# Mutating a nanobody against a RelE/ParE family toxin

The target is a type II toxin-antitoxin system RelE/ParE family toxin from Actinomycetes.

Target sequence: MRVQLTRAAVADLEDAVHHYDQQAAGLGTEFLGAVDRVVERMLMFPDGAPPVDGFPGVRRARVRRFPYGVFYRPGPDALIILRVLHARRDVVGQVLGG

Starting nanobody, numbered sequentially along the chain: QVQLVESGGGLVQPGGSLRLSCAASGFTSRIKSMGWYRQAPGKQRELVARFRNVDGTEYADSVKGRFTISGDNAKNTVYLQMNSLKPEDTAVYYCNALERDIGAWYQFQLYWGQGTQVTVSS

This is the structural model for those sequences.
């Protein structure tokens, strides 16, 4: 099984890494490591994260140590990360509406 | 193509030791982490130990202090030293590797080995 990211999710990660690197050298790398841990858990327990109300099939996994959530759903032969959003900007209806 | 080759399993008495090895080849992108999982009959596959470039290592509580994971970057190899083995450690042990695609975050792939049997029997 694999995890694929949408272009929006890739952009979310790039923005977060840039943001954290501006705060301290190496912090973006630490953030990426925390996302790797989420991906590991998703691959082992695809249904382990809580569902998102109002968006059937979408689940939200928290990024440990950082105030971000990974929003994902199952695809045909992969789990699809839709977005990676900061908790204070996590307005599900506006960003997952599509 | 991508291959993970495990070795070092076998039959051992309680209190004994084994060292598992997993050699990874055929990867075209950077390996982000490698780890060991195990599955006993009738149970779910569980994490044993994982080696990561960031945040170091992670161990299951049941193996802390007895098992040690280490890596060899020159050979894309991860080792699991298992000491003070107990009958409850009996399982098929699987190596895996997490690869992230070069050039972006748009894909992660988790690869599994075929497994190696570890049997701890008095």
């Amino acid at each position: 099984m694999r995890v694929q990211l949408t272009r929006a999710a890739v952009a979310d990660l790039e923005d977060a890494v840039h943001h954290y690197d501006q705060q301290a050298a190496g912090l973006g790398t630490e953030f990426l490591g925390a996302v790797d841990r989420v991906v590991e858990r998703m691959l082992m327990f695809p249904d382990g994260a809580p569902p998102v109300d109002g968006f059937p099939g979408v689940r939200r996994a928290r990024v440990r140590r950082f105030p971000y959530g990974v929003f994902y759903r199952p695809g045909p032969d992969a789990l699809i990360i839709l977005r990676v959003l900061h908790a204070r900007r996590d307005v599900v209806g506006q960003v997952l509406g599509g | 193509q991508v291959q993970l080759v495990e070795s070092g399993g076998g039959l051992v008495q309680p209190g004994g030791s084994l060292r598992l090895s997993c050699a990874a080849s055929g990867f075209t992108s950077r390996i982000k982490s490698m780890g060991w999982y195990r599955q006993a009959p009738g149970k779910q596959r569980e994490l044993v130990a994982r080696f990561r470039n960031v945040d170091g290592t992670e161990y299951a509580d049941s193996v802390k202090g007895r098992f040690t994971i280490s890596g060899d970057n020159a050979k894309n190899t991860v080792y699991l030293q298992m000491n003070s083995l107990k009958p409850e450690d009996t399982a098929v042990y699987y190596c895996n590797a997490l690869e992230r695609d070069i050039g972006a975050w748009y894909q992660f792939q988790l690869y599994w080995g075929q497994g190696t049997q570890v049997t701890v029997s008095s």

All structures and outcomes here come from computational prediction, and none has been measured in an experiment.

## Round 1: L98T

In terms of binding the target, L98T in CDR3 presumably makes the binder inferior to the starting design, our first incumbent. Threonine is shorter and more polar than leucine. Neither design settles into a reliable pose on the toxin, so no contact explains the drop.

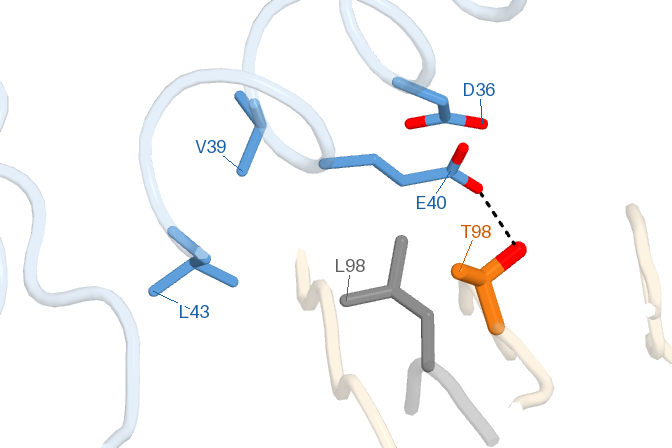
L98T near target D36, V39, E40 and L43, with the old side chain in gray, the new one in orange and the target's residues in blue. Only one of the repeated predictions is pictured each time, with dashes for its possible hydrogen bonds; the text counts only contacts that most of the models share.

## Round 2: W105Y/F108L

W105Y/F108L is expected to lower affinity for the target. Both CDR3 side chains shrink, and position 108 loses its aromatic ring. The pose remains uncertain, and the two effects cannot be separated.

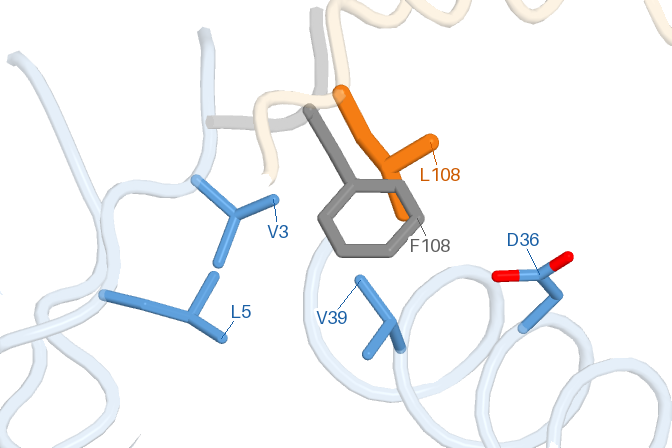
F108L with target V3, L5, D36 and V39.

## Round 3: R100P

R100P is likely detrimental to binding, relative to the incumbent. Proline removes a positive charge from CDR3 and restricts its backbone. Either could matter, but there is no dependable complex in which to check.

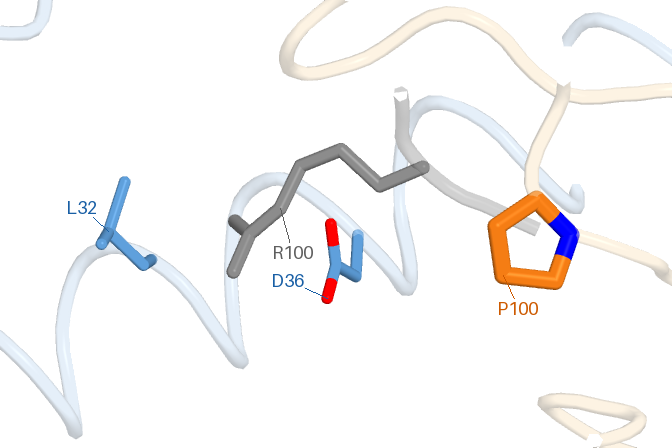
R100P with target L32 and D36.

## Round 4: L110I

L110I is predicted to impair binding. This CDR3 mutation keeps size and hydrophobicity and only moves the branch closer to the backbone. With placement unresolved in both designs, the cause is unclear.

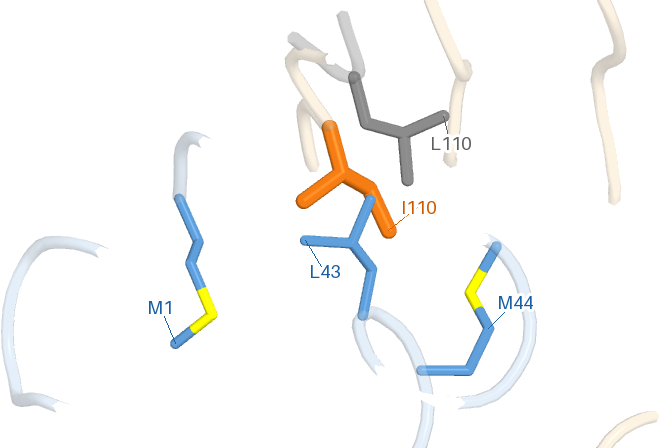
L110I with target M1, L43 and M44.

## Round 5: R52L

R52L presumably leaves the binder weaker than the incumbent. A long, positively charged CDR2 side chain becomes a shorter hydrophobic one. Again the models offer no trustworthy contacts to compare.

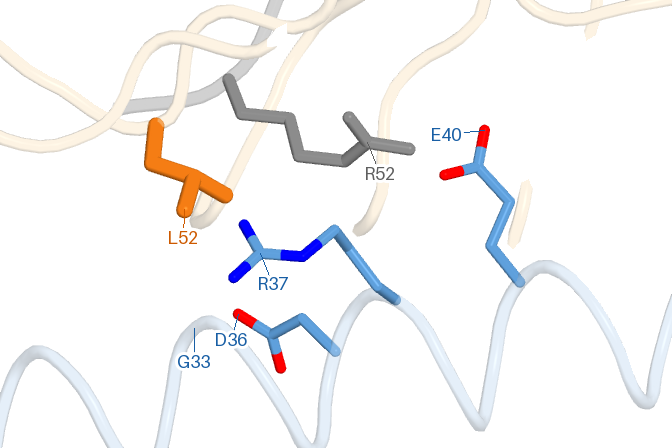
R52L with target G33, D36, R37 and E40.

## Round 6: W105F/F108E

W105F/F108E is expected to reduce affinity. Binder position 105 stays aromatic but loses its indole NH, while 108 trades a hydrophobic ring for a carboxylate. Burying that charge would be costly, but the pose is undefined and neither mutation is isolated.

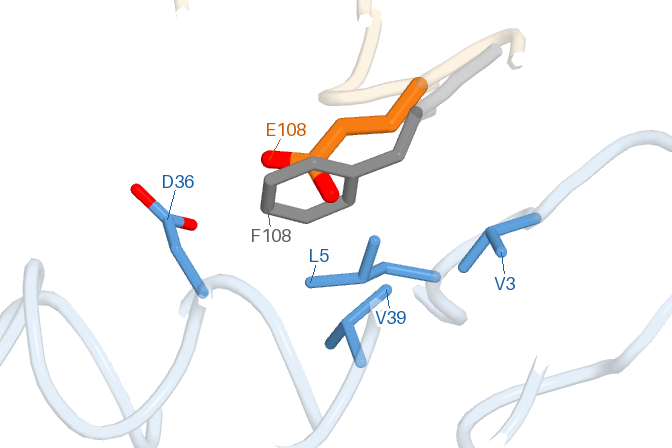
F108E with target V3, L5, D36 and V39.

## Round 7: L110Y

L110Y is likely harmful to binding. A larger, aromatic side chain thus fails to improve on the binder's leucine, as isoleucine did, and the uncertain pose gives no reason why.

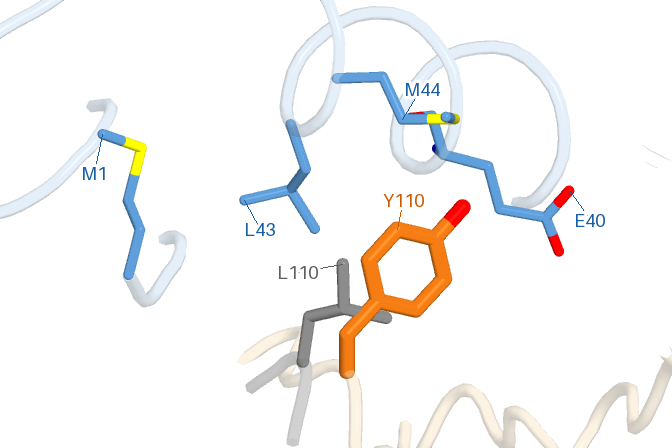
L110Y with target M1, E40, L43 and M44.

## Round 8: L98K

L98K is predicted to weaken binding. Both a small polar residue and a long charged one have now done worse at this binder position. That hints at a preference for a hydrophobic side chain, though no reliable structure backs it up.

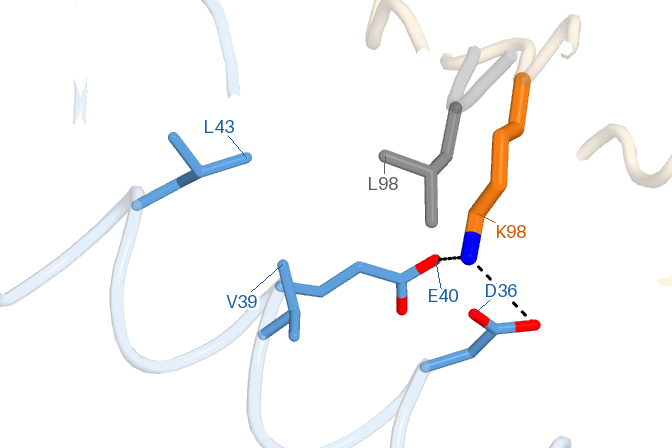
L98K with target D36, V39, E40 and L43.

## Round 9: Q107L

Q107L presumably makes the binder superior to the incumbent, and it is carried forward. For the first time the nanobody takes up a credible pose, with L107 in CDR3 grazing R2, V3 and Q4 on the target's N-terminal strand.

Such light contact hardly explains the gain. One possibility is that replacing a polar amide with leucine favors a CDR3 conformation that can lie along the strand.

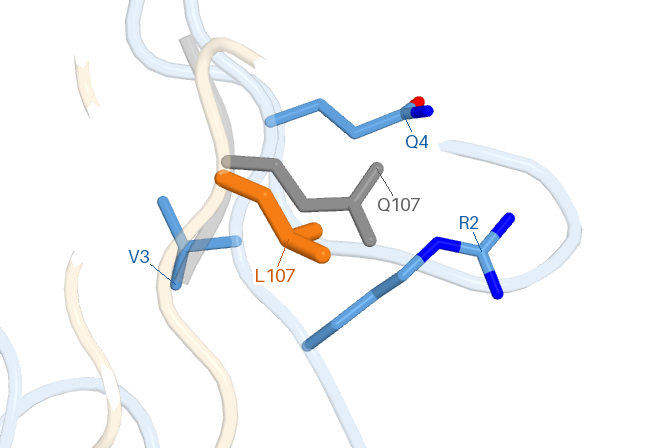
Q107L with target R2, V3 and Q4.

## Round 10: L110G

L110G is expected to lower affinity sharply. In the incumbent, L110 rests against L43 on a target helix, and with glycine the model can no longer place the binder reliably. Glycine removes that hydrophobic contact and loosens the backbone, and either could account for the loss. Since isoleucine and tyrosine also fell short in the starting design, the position seems to favor leucine's particular shape.

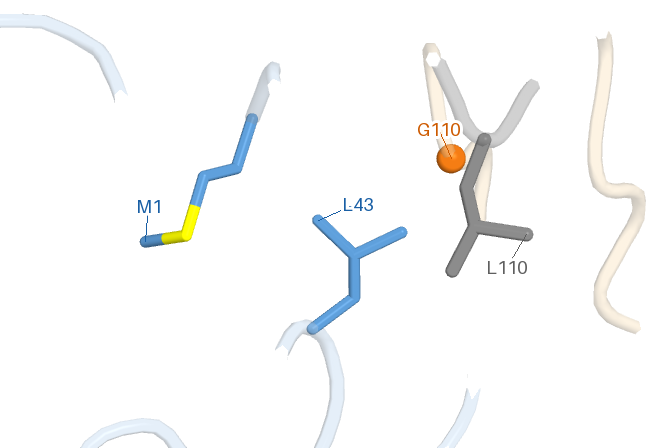
L110G with target M1 and L43.

## Round 11: R50K/Y106M

R50K/Y106M is likely beneficial for binding, and it becomes the incumbent. In CDR2, R50 both lay against target E40 and formed a salt bridge with it. K50 keeps the salt bridge without the packing.

In CDR3, Y106 made a main-chain hydrogen bond with target L5 and touched V10. M106 retains these, adds a backbone hydrogen bond to Q4, and also packs against L5 and R7. Flexible methionine may fit better than a rigid ring where the target's strand gives way to a helix.

Elsewhere, binder V54 gains contact with target G33, D55 with target R37, and I102 with target L5, while R100 stops packing against target D36. With two mutations and these wider adjustments, the credit belongs to the pair.

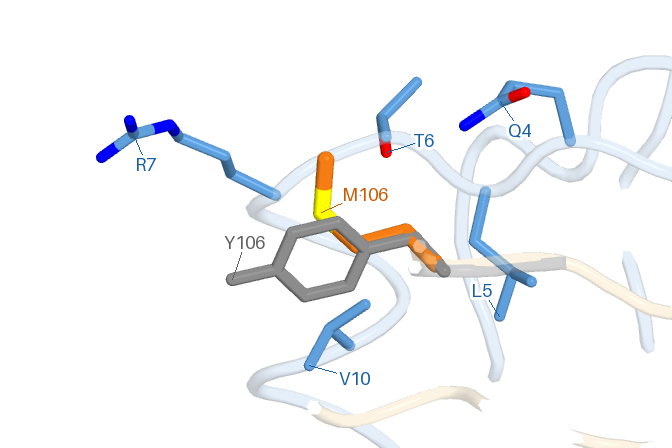
Y106M with target Q4, L5, T6, R7 and V10.

## Round 12: K32F/L107G

K32F/L107G is predicted to impair binding severely. The binder's K32, in CDR1, lay against target D36, and its L107 against target R2. The variant has no well-defined pose. Phenylalanine removes a positive charge beside an acidic residue, while glycine strips away the side chain whose arrival first settled the complex. Either could be responsible.

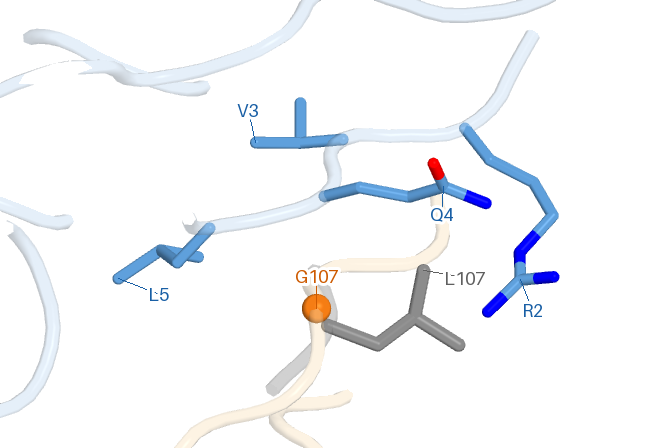
L107G with target R2, V3, Q4 and L5.

## Round 13: R52L

R52L, now made in the current incumbent, presumably leaves the binder far inferior. This time we can see what the arginine does: it forms a salt bridge with target E40 and lies against target R37, despite their like charges. With leucine the pose becomes unreliable.

Leucine cannot pair with E40, so the likely lesson is that the salt bridge and packing outweigh any repulsion from R37. That would also fit round 5.

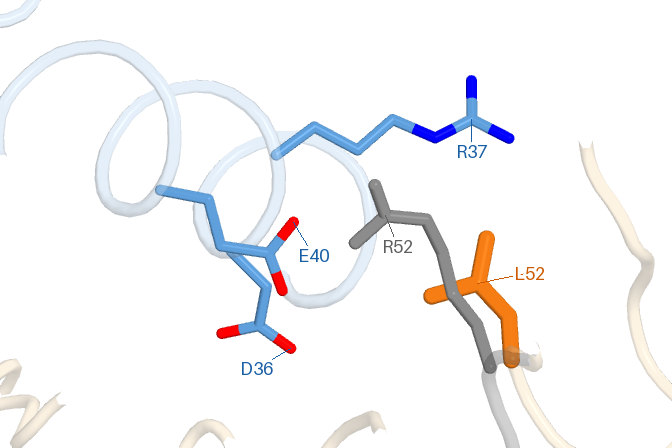
R52L laid onto the earlier design's pose, with target D36, R37 and E40.

## Round 14: I102Y

I102Y is expected to cost a great deal of affinity. In the incumbent, I102 in CDR3 nestles against target L5 and L13, whereas the tyrosine variant finds no convincing placement. A compact aliphatic side chain suits those leucines, and tyrosine may be too bulky or bring its hydroxyl into a nonpolar spot.

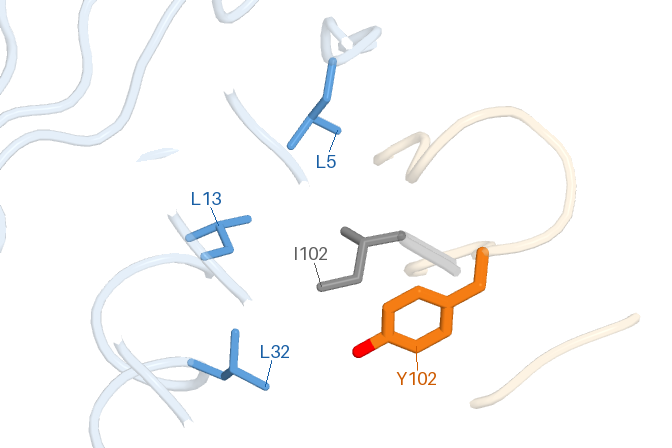
I102Y laid onto the earlier design's pose, with target L5, L13 and L32.

## Round 15: L107F

L107F is likely favorable for binding, and it takes over as the incumbent. Like leucine, phenylalanine leans on target R2. Its ring offers a broader surface to the arginine and could allow a cation–π interaction, though that is an inference. The progression from glutamine to leucine to phenylalanine is consistent with a preference for a sizeable nonpolar side chain.

Other contacts shift too. Binder R100 regains its packing against target D36, I102 moves from target L5 and L13 to target L32, and D55 stops packing against target R37. The gain may therefore extend beyond the ring itself.

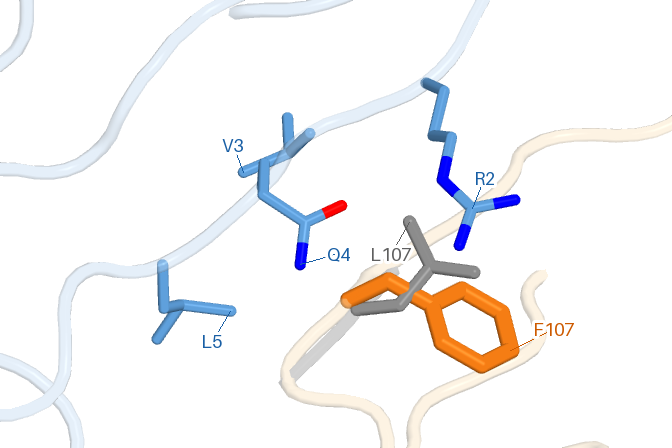
L107F with target R2, V3, Q4 and L5.

## Round 16: F108M

F108M is predicted to weaken binding greatly. The binder's F108 makes a main-chain hydrogen bond with target V3, and its ring sits between strand residues V3, L5 and I81 and helix residues D36 and V39. M108 keeps the hydrogen bond and still meets L5, D36 and V39, but no longer packs against V3 or I81.

Hydrophobicity alone seems insufficient here, and the site probably needs the breadth of a ring. The leucine and glutamate variants in rounds 2 and 6 agree, although each also changed W105.

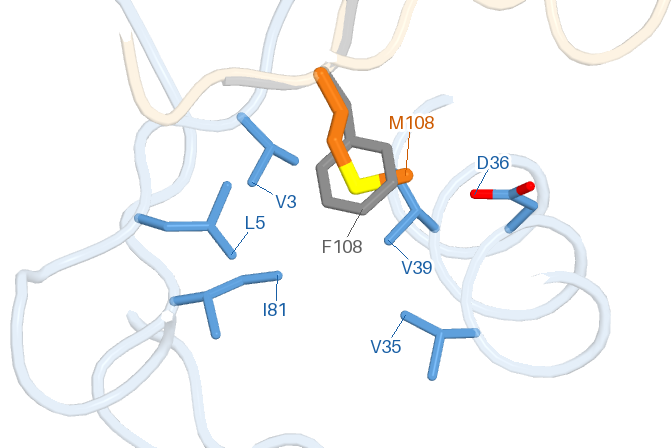
F108M with target V3, L5, V35, D36, V39 and I81.

## Round 17: R100Y

R100Y presumably makes the binder much worse than the incumbent. R100 lies along target L32 and D36 and forms a salt bridge with D36, while Y100 holds no stable contact with the target. Binder L98 also loses its packing against target D36 and E40, and I102 comes away from target L32.

The binder's K32 picks up a salt bridge with D36, and its K50 packs against E40, but these evidently do not compensate. Arginine's combination of reach and positive charge, which both tyrosine and proline lack, probably holds this part of CDR3 against the helix.

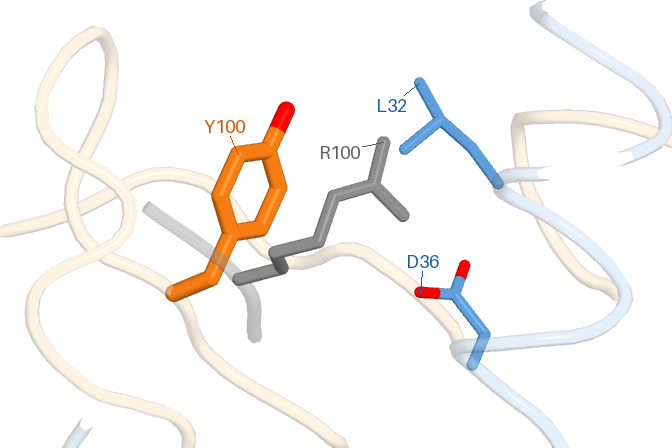
R100Y with target L32 and D36.

## Round 18: F108M/Q109M

F108M/Q109M is expected to lower affinity substantially. In CDR3, Q109 only brushed target M1 and R2, and M109 makes firmer contact with R2. M108 keeps the main-chain hydrogen bond to V3 and touches V3, D36 and V39, but misses the L5 and I81 contacts that phenylalanine made. Binder W105 and M106 also lose their backbone hydrogen bonds to target Q4, and I102 leaves target L32.

F108M alone already brought a large predicted loss, so it is the likely cause, and Q109M does not rescue it. What Q109M would do alone is unknown.

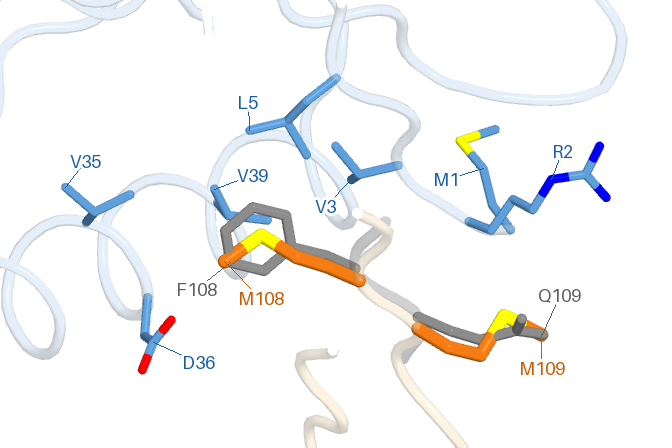
F108M/Q109M with target M1, R2, V3, L5, V35, D36 and V39.

## The final design

The best design is the incumbent from round 15, which carries R50K/Y106M/Q107F relative to the start. It is predicted to bind far better than the starting nanobody, with a well-defined interface.

Final sequence: QVQLVESGGGLVQPGGSLRLSCAASGFTSRIKSMGWYRQAPGKQRELVAKFRNVDGTEYADSVKGRFTISGDNAKNTVYLQMNSLKPEDTAVYYCNALERDIGAWMFFQLYWGQGTQVTVSS

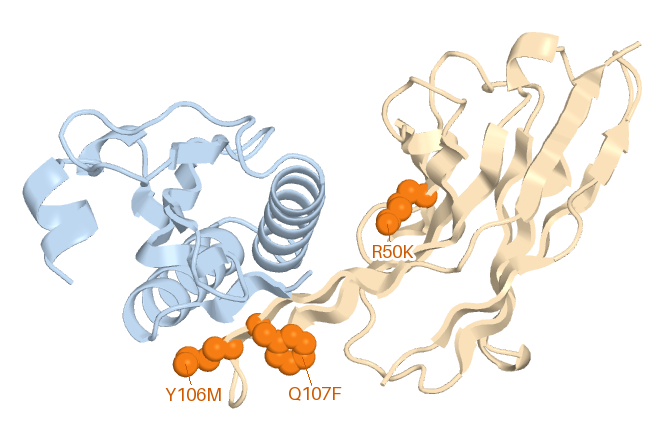
The whole final complex, with the target in pale blue, the binder in pale orange and the side chains that differ from the start as orange spheres.

## What this target wants from a binder

The predictions favor a CDR3 that runs along the toxin's N-terminal strand. Binder M106, F108 and L110 pair through the main chain with target L5, V3 and M1, respectively, and W105 and M106 add backbone hydrogen bonds to Q4.

Along that stretch, the models prefer an aromatic ring at 108 to fill the space between strand and helix, a large nonpolar side chain at 107 against target R2, and leucine at 110 against target L43. Nearby, aliphatic residues suit 98 and 102. Methionine at 106 reaches target R7 and V10, though it was only tested together with R50K.

On the helical face, the predictions favor complementary charges. Binder R100 pairs with target D36, K50 and R52 with target E40, and D55 with target R37. The supporting contacts were never tested by mutation: binder S33 hydrogen-bonds to target E40, V54 covers target T29, E30 and G33, and framework residues Y37 and W112 meet target M44.

The changes to avoid, on these predictions, are removing the positive charge at 52 or 100, giving up the ring at 108, putting a polar or charged residue at 98 or tyrosine at 102, and replacing L110, especially with glycine.